The target is the acyl carrier protein from Cystobacterineae.

Target sequence: MSGETNGQLSEEALQSFISERIAHWLGTAPEEVDRRVDFTDYQLDSVALASISGELEVRLGRRLSPNLLWEYPTIERLSAYLTRPPGMEQKQAPGRG

Starting binder sequence: SPRVDREFEAILVRFARAIGRASAALGGSHPEVVAASRELQSVRRQRGLTDSQKQVIIADLKRKIARLDRLIAAN

Backbone model:
């Protein structure tokens, strides 16, 4: 019963982690965080997003581009990108929101 | 000045990222993480800072980012 496969988080576990961290910054419950909403629509500032990015780097054991949350601006898109298998066709990257 | 203002905002972002790394690696209750988090919020509340005051804070936060990363590496 682990959401952690391949020694890393599953897509659902990653979505849950990010939801919890966003909820913490917003002062709300994780289940109230809509995983399809753009990060900029949550009223999070760049400081909150930077902190979450740092947590993700450690949890995933890898560096992340500073621009990643802007390129994949929802919990769903970011989590799908971060858990894609190597060699899989590129998912639609938003580019510019 | 606009250049100093941009650097000041950038260092706050960098400090927040380092705090996030440290929180995940050391735990959110770790004394160094708690202290850094409180300092970030204290700096964010300050108003009317001169360029010289901002530059002092920038230098200090750079050292604290390096300290957090050293603590993570030693963990």
């Amino acid at each position: 019963m682990s959401g952690e496969t391949n020694g890393q988080l599953s897509e659902e576990a990653l979505q849950s982690f990010i939801s919890e961290r966003i909820a913490h910054w917003l002062g709300t419950a994780p289940e109230e965080v809509d995983r399809r909403v753009d990060f900029t629509d949550y009223q999070l500032d760049s400081v909150a997003l930077a902190s979450i990015s740092g947590e993700l780097e450690v949890r995933l054991g890898r560096r992340l581009s500073p621009n990643l949350l802007w390129e994949y601006p929802t919990i769903e898109r970011l989590s799908a990108y971060l858990t894609r298998p190597p060699g899989m066709e590129q998912k639609q990257a938003p580019g510019r929101g | 000045s606009p250049r100093v203002d941009r650097e000041f905002e950038a260092i706050l972002v960098r400090f927040a990222r380092a705090i996030g790394r440290a929180s995940a690696a050391l735990g959110g209750s770790h004394p160094e993480v708690v202290a850094a988090s409180r300092e970030l919020q204290s700096v964010r509340r300050q108003r009317g800072l001169t360029d010289s005051q901002k530059q002092v804070i920038i230098a200090d936060l750079k050292r604290k980012i390096a300290r957090l990363d050293r603590l993570i590496a030693a963990n």

All structures and outcomes here are computed, and none has been checked by experiment.

## Trial 1: R17V

The R17V substitution is expected to hurt binding badly. In the starting binder, Arg17 on helix 1 lies against the target's Ala50 and forms a salt bridge with its Glu57. With valine there, the complex can no longer be modelled reliably. A short, branched hydrocarbon probably cannot reach Glu57 and has no polar group to offer it. The starting design remains the parent sequence.

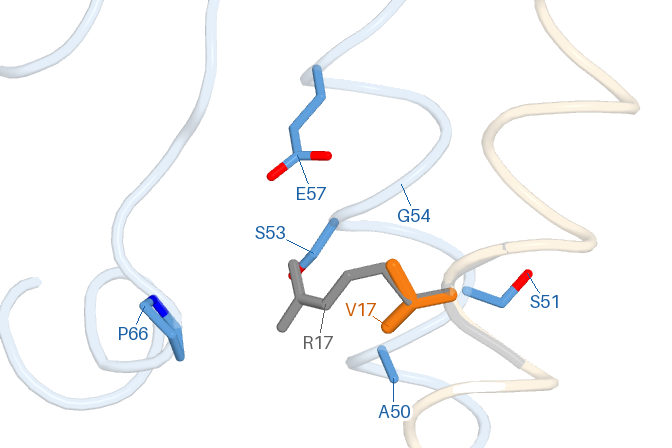
R17V laid onto the starting pose near target Ala50, Gly54 and Glu57, with the old side chain gray, the new one orange and the target's residues blue. Throughout, dashed lines are the polar contacts of just the one model drawn; the text goes by what most predictions agree on, which may be fewer bonds.

## Trial 2: A16G and V56A

With A16G and V56A together, predicted binding is improved. Ala16 on helix 1 rests against the target's Val47, whereas Gly16 makes a backbone hydrogen bond to the target's Ser51. Losing the methyl group may let the helix approach more closely. Binder position 56, on helix 3, has no lasting contact with the target as either residue. That makes glycine the likelier cause, although neither substitution is tested alone. Both enter the parent sequence.

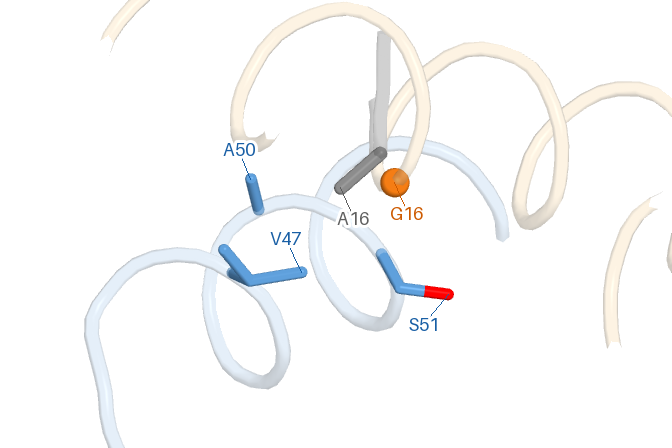
A16G with target Val47, Ala50 and Ser51.

## Trial 3: R14E and R44L

Combining R14E with R44L is predicted to be strongly deleterious. In the parent sequence, Arg14 on helix 1 does not consistently touch the target, while Arg44 on helix 2 forms a salt bridge with the target's Asp45. The variant yields no trustworthy binding arrangement. Leucine cannot keep that charge pair, and Glu14 adds negative charge to a binder facing an acidic surface. Either could contribute, and both are dropped.

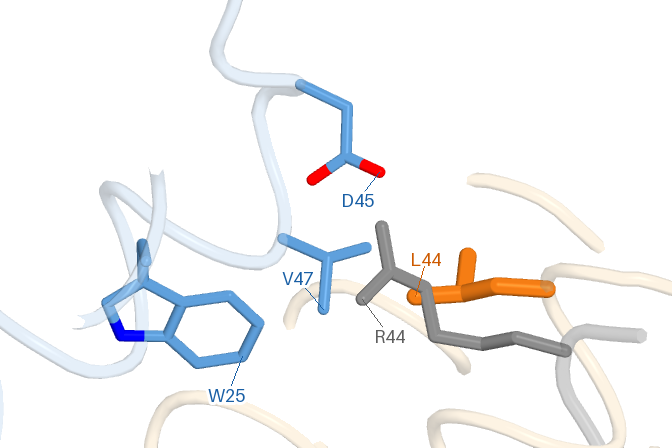
R44L with target Trp25, Asp45 and Val47.

## Trial 4: R17Y

R17Y is expected to enhance affinity. The binder gives up its salt bridge to the target's Glu57, but Tyr17 hydrogen bonds to that same glutamate and lies across target Ala50, Gly54 and Glu57. Glycine leaves an open patch on a helix surface, which a flat ring can cover well. Tyrosine therefore seems to combine broader packing with a polar tip that still satisfies the carboxylate. It joins Gly16 and Ala56 in the parent sequence.

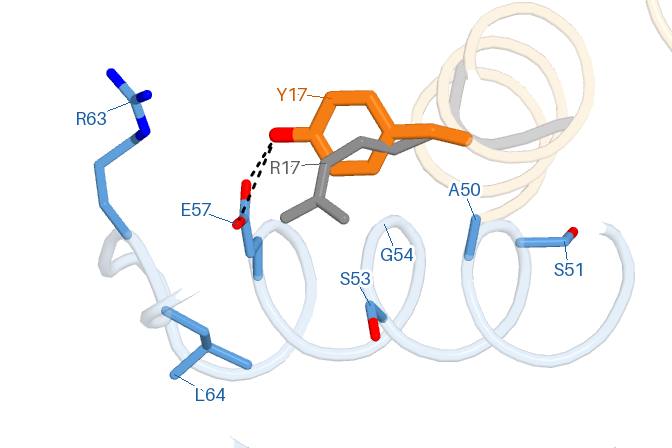
R17Y with target Ala50, Gly54 and Glu57 among the surrounding residues.

## Trial 5: Q41R and Q46R

After Q41R and Q46R, predicted binding is essentially unchanged. Binder position 41 is on helix 2 and position 46 is in a loop, and neither engages the target persistently before or after. The binder's Arg44 picks up a contact with target Val47, to no evident benefit. Extra positive charge appears to do little without a partner in reach, and the parent sequence stays as it is.

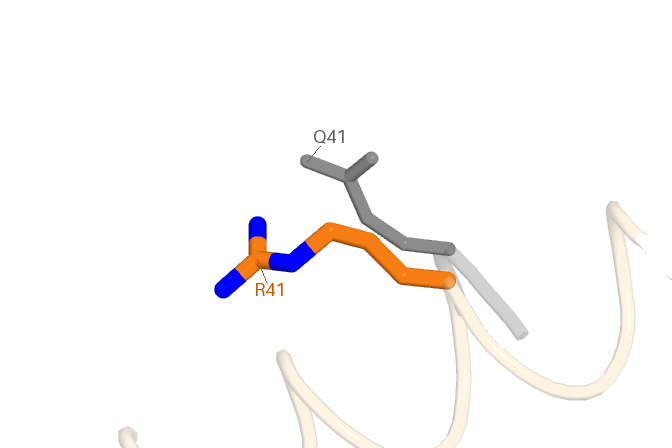
Q41R, with no target residue close enough to be drawn.

## Trial 6: A24K and R44Q

The modelled interaction gets much weaker with A24K and R44Q. The binder's Ala24, on helix 1, sits against target Glu55 and Val58. Lys24 keeps those neighbours and extends to target Phe17 and Arg59, bringing its positive charge close to that of the arginine. Meanwhile, the binder's Gln44 touches target Val47 and replaces the salt bridge to Asp45 with a hydrogen bond. Repulsion and the lost charge pair are both plausible costs, which this trial cannot separate. Neither substitution is kept.

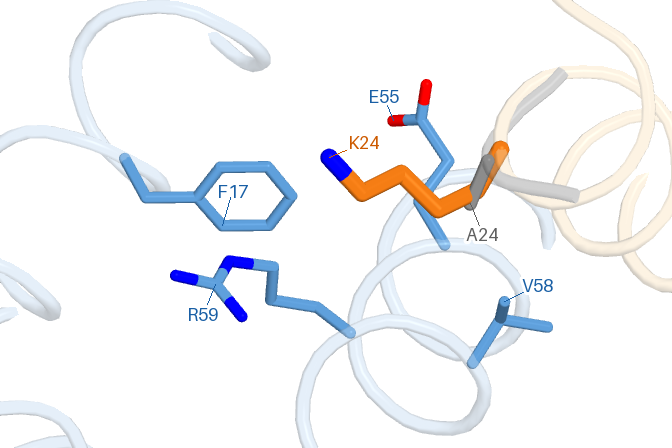
A24K with target Phe17, Glu55, Val58 and Arg59.

## Trial 7: R44V

On its own, R44V is expected to reduce affinity. The binder's salt bridge to target Asp45 disappears, and Val44 finds no stable contact in its place. The binder's Tyr17 now also touches target Ser53, but this does not make up the loss. This single substitution suggests that the length and charge of arginine matter here, in line with the leucine and glutamine variants. Arg44 stays.

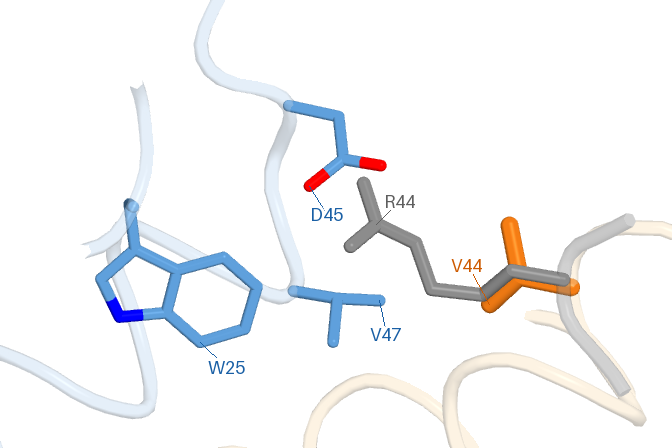
R44V with target Trp25, Asp45 and Val47.

## Trial 8: G20M and A25L

G20M with A25L is expected to hurt severely. Both positions are on the binder's helix 1, where Gly20 only grazes target Ser51, Gly54 and Glu55, and Ala25 just brushes target Val58. With the larger residues, no dependable model of the complex emerges. Light contact can mean that two helices are already too close to fit a side chain between them. Crowding is thus a reasonable guess, though it cannot be assigned to either position, and the pair is discarded.

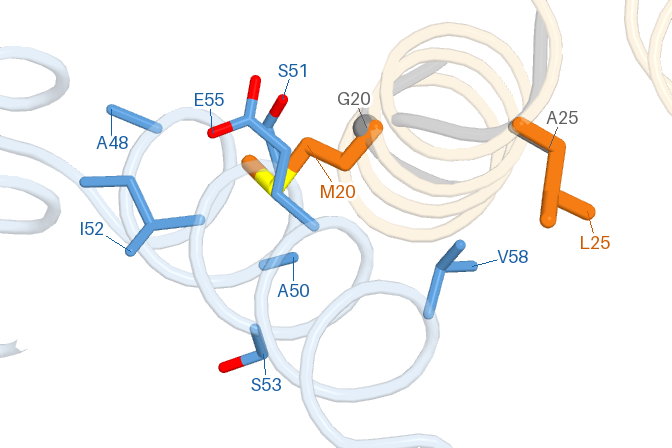
G20M and A25L laid onto the parent's pose, near target Ser51, Glu55 and Val58.

## Trial 9: Q41R and D69R

Pairing Q41R with D69R is predicted to be neutral. Binder position 41 on helix 2 and position 69 on helix 3 form no lasting target contacts with either the old or the new residues. As in trial 5, the binder's Arg44 gains a contact with target Val47. Even a charge reversal seems to matter little away from the interface, and the parent sequence is retained.

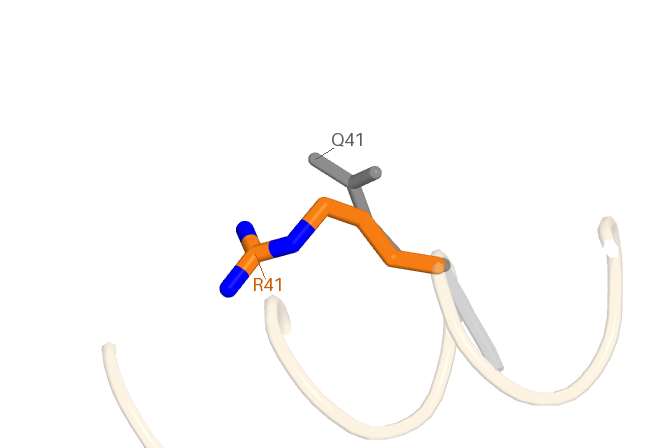
Q41R, which has no target residue near enough to show.

## Trial 10: G20N

With G20N alone, predicted binding is sharply reduced. The binder's Gly20 skims target Ser51, Gly54 and Glu55, and asparagine in its place leaves the binding arrangement unresolved. An amide could in principle hydrogen bond to serine or glutamate, but it apparently has no room to do so. A change at position 20 is therefore enough for a large predicted loss, and Gly20 is kept.

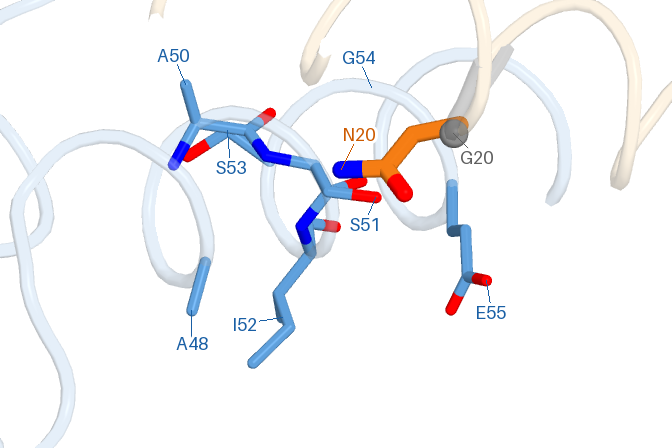
G20N laid onto the parent's pose, facing target Ser51, Gly54 and Glu55.

## Trial 11: L40F

L40F makes the modelled interaction far weaker. Leu40, on the binder's helix 2, makes a hydrophobic contact with target Val47. Phe40 keeps it and also reaches target Trp25, so the contacts alone do not explain the result. The larger, rigid ring may fit poorly between the binder's helices and the target. Leucine remains in the parent sequence.

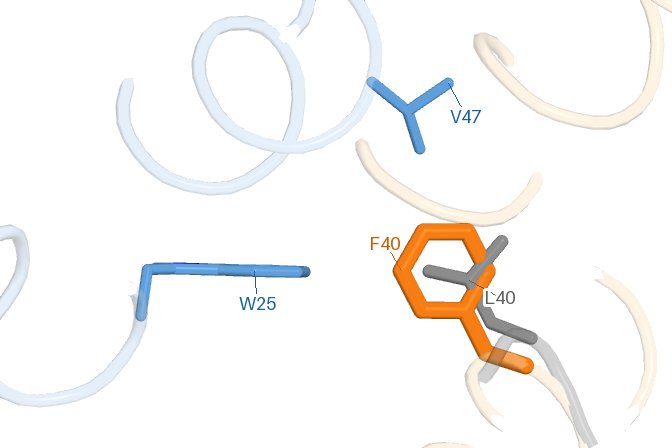
L40F with target Trp25 and Val47.

## Trial 12: G20T

G20T is predicted to be highly deleterious. Where the binder's Gly20 passes close to target Ser51, Gly54 and Glu55, threonine adds a branch right beside the backbone, and the complex cannot be placed with any certainty. Methionine, asparagine and threonine differ widely in chemistry, so their shared outcome points to a lack of space. The substitution is not adopted.

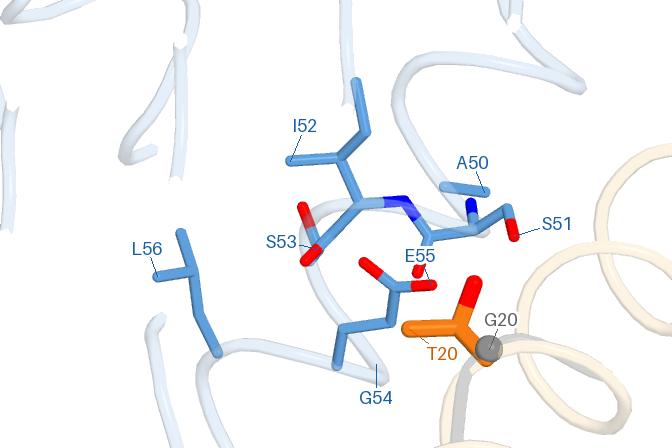
G20T laid onto the parent's pose, opposite target Ser51, Gly54 and Glu55.

## Trial 13: Y17M

Y17M is expected to reduce affinity greatly. The binder's Met17 still touches target Ala50, but loses tyrosine's coverage of Gly54 and Glu57 along with the hydrogen bond to Glu57. The binder's Val13 also parts from target Ser46. Of the residues tried at position 17, arginine and tyrosine can donate a hydrogen bond to the glutamate, while valine and methionine cannot. Length and hydrophobicity seem insufficient without that polar end, and Tyr17 stays.

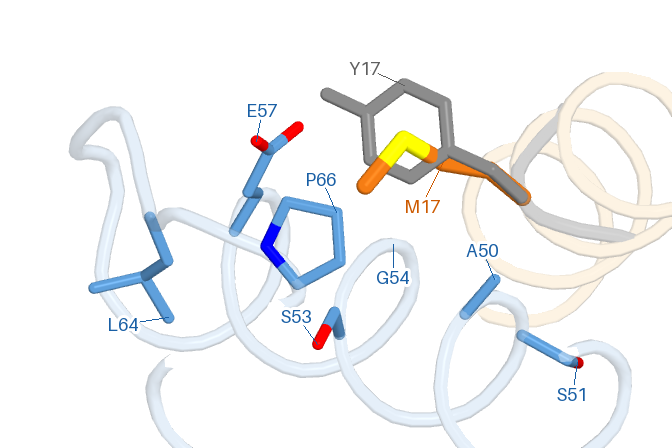
Y17M with target Ala50, Gly54 and Glu57 among its neighbours.

## Trial 14: G16E

Predicted binding is drastically reduced by G16E. In the parent sequence, the backbone of Gly16 hydrogen bonds to target Ser51, but the glutamate variant has no credible bound model. This position accommodates alanine and glycine, so a long side chain probably obstructs the close approach of the helices. Confining a negative charge there could add to the cost. Glycine is retained.

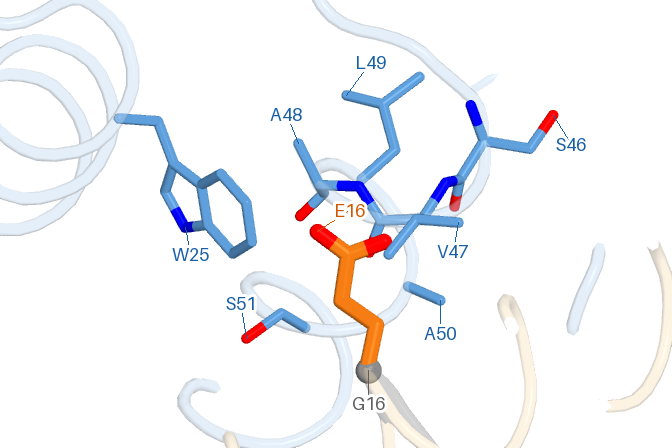
G16E laid onto the parent's pose, near target Val47, Ala50 and Ser51.

## Trial 15: I19V and S23A

I19V and S23A together leave predicted binding about the same. On the binder's helix 1, Val19 touches target Ser51 as lightly as Ile19 does, and Ala23 loses the faint contact of Ser23 with target Glu55. The binder's Gly20 gains a backbone hydrogen bond to Ser51, and its Arg44 meets target Val47, without a net benefit. These peripheral positions appear to tolerate modest trimming, but the substitutions are not carried forward.

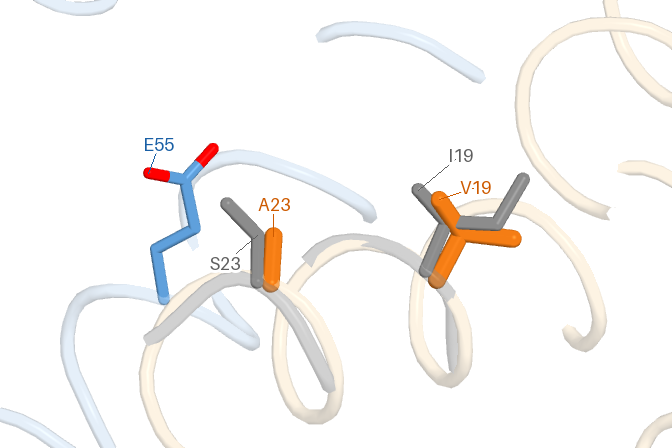
I19V and S23A with target Glu55.

## Trial 16: R21Y and L40M

R21Y with L40M is expected to hurt considerably. The binder's Arg21, on helix 1, lies along target Gly54 and Val58. Tyr21 keeps those contacts and also touches and hydrogen bonds to Glu57, while the binder's Met40 adds target Trp25 to its contact with Val47. Elsewhere in the binder, Tyr17 gains target Ser53 and Arg44 gains Val47.

However, Tyr17 loses all contact with Glu57, and Gly16 loses its hydrogen bond to Ser51. The two tyrosines may compete for one glutamate and shift helix 1. Met40 could also be responsible, since the phenylalanine variant likewise reaches Trp25 and fares poorly. Neither substitution is kept.

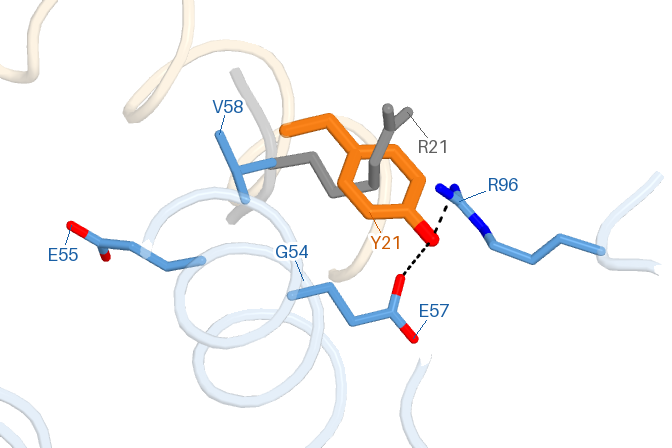
R21Y with target Gly54, Glu55, Glu57 and Val58.

## What the predictions favor

The best design overall is the parent sequence from trial 4, which carries A16G, R17Y and V56A. Its interface is modelled with confidence, and its predicted binding is improved over the start.

Final binder sequence: SPRVDREFEAILVRFGYAIGRASAALGGSHPEVVAASRELQSVRRQRGLTDSQKQAIIADLKRKIARLDRLIAAN

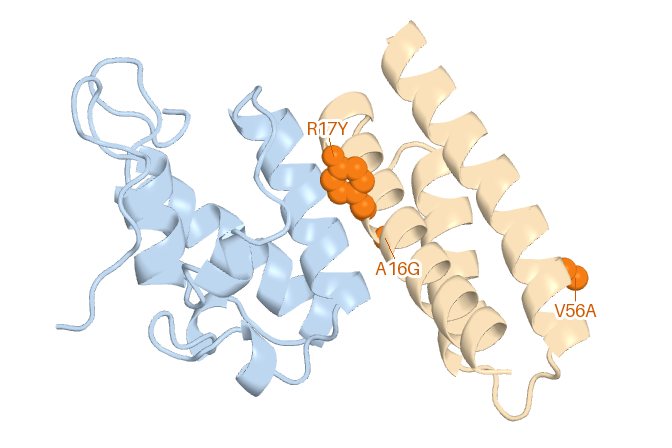
The whole final complex, with the target pale blue, the binder pale orange and the side chains that differ from the start as orange spheres.

The predictions favor a binder whose helix 1 lies tightly along the target from Ser46 to Val58. That fit appears to need a very small residue at binder position 16, where glycine's backbone bonds to target Ser51, and glycine at position 20. Position 17 does best with tyrosine, covering target Ala50 and Gly54 and hydrogen bonding to Glu57. On either side, the binder's Val13 meets target Ser46 and Val47, its Arg21 meets Gly54 and Val58, and its small Ala24 meets Glu55 and Val58. From helix 2, the models favor leucine at position 40 against target Val47 and arginine at position 44 paired with Asp45.

They disfavor bulk at binder positions 16 and 20, nonpolar replacements at 17, phenylalanine at 40 and loss of the charge at 44. Lysine at 24 and tyrosine at 21 are also suspect, although each is seen only alongside another substitution. Adding positive charge away from the interface brings no predicted gain, and new contacts are a poor trade when they displace the bonds to target Asp45, Ser51 or Glu57.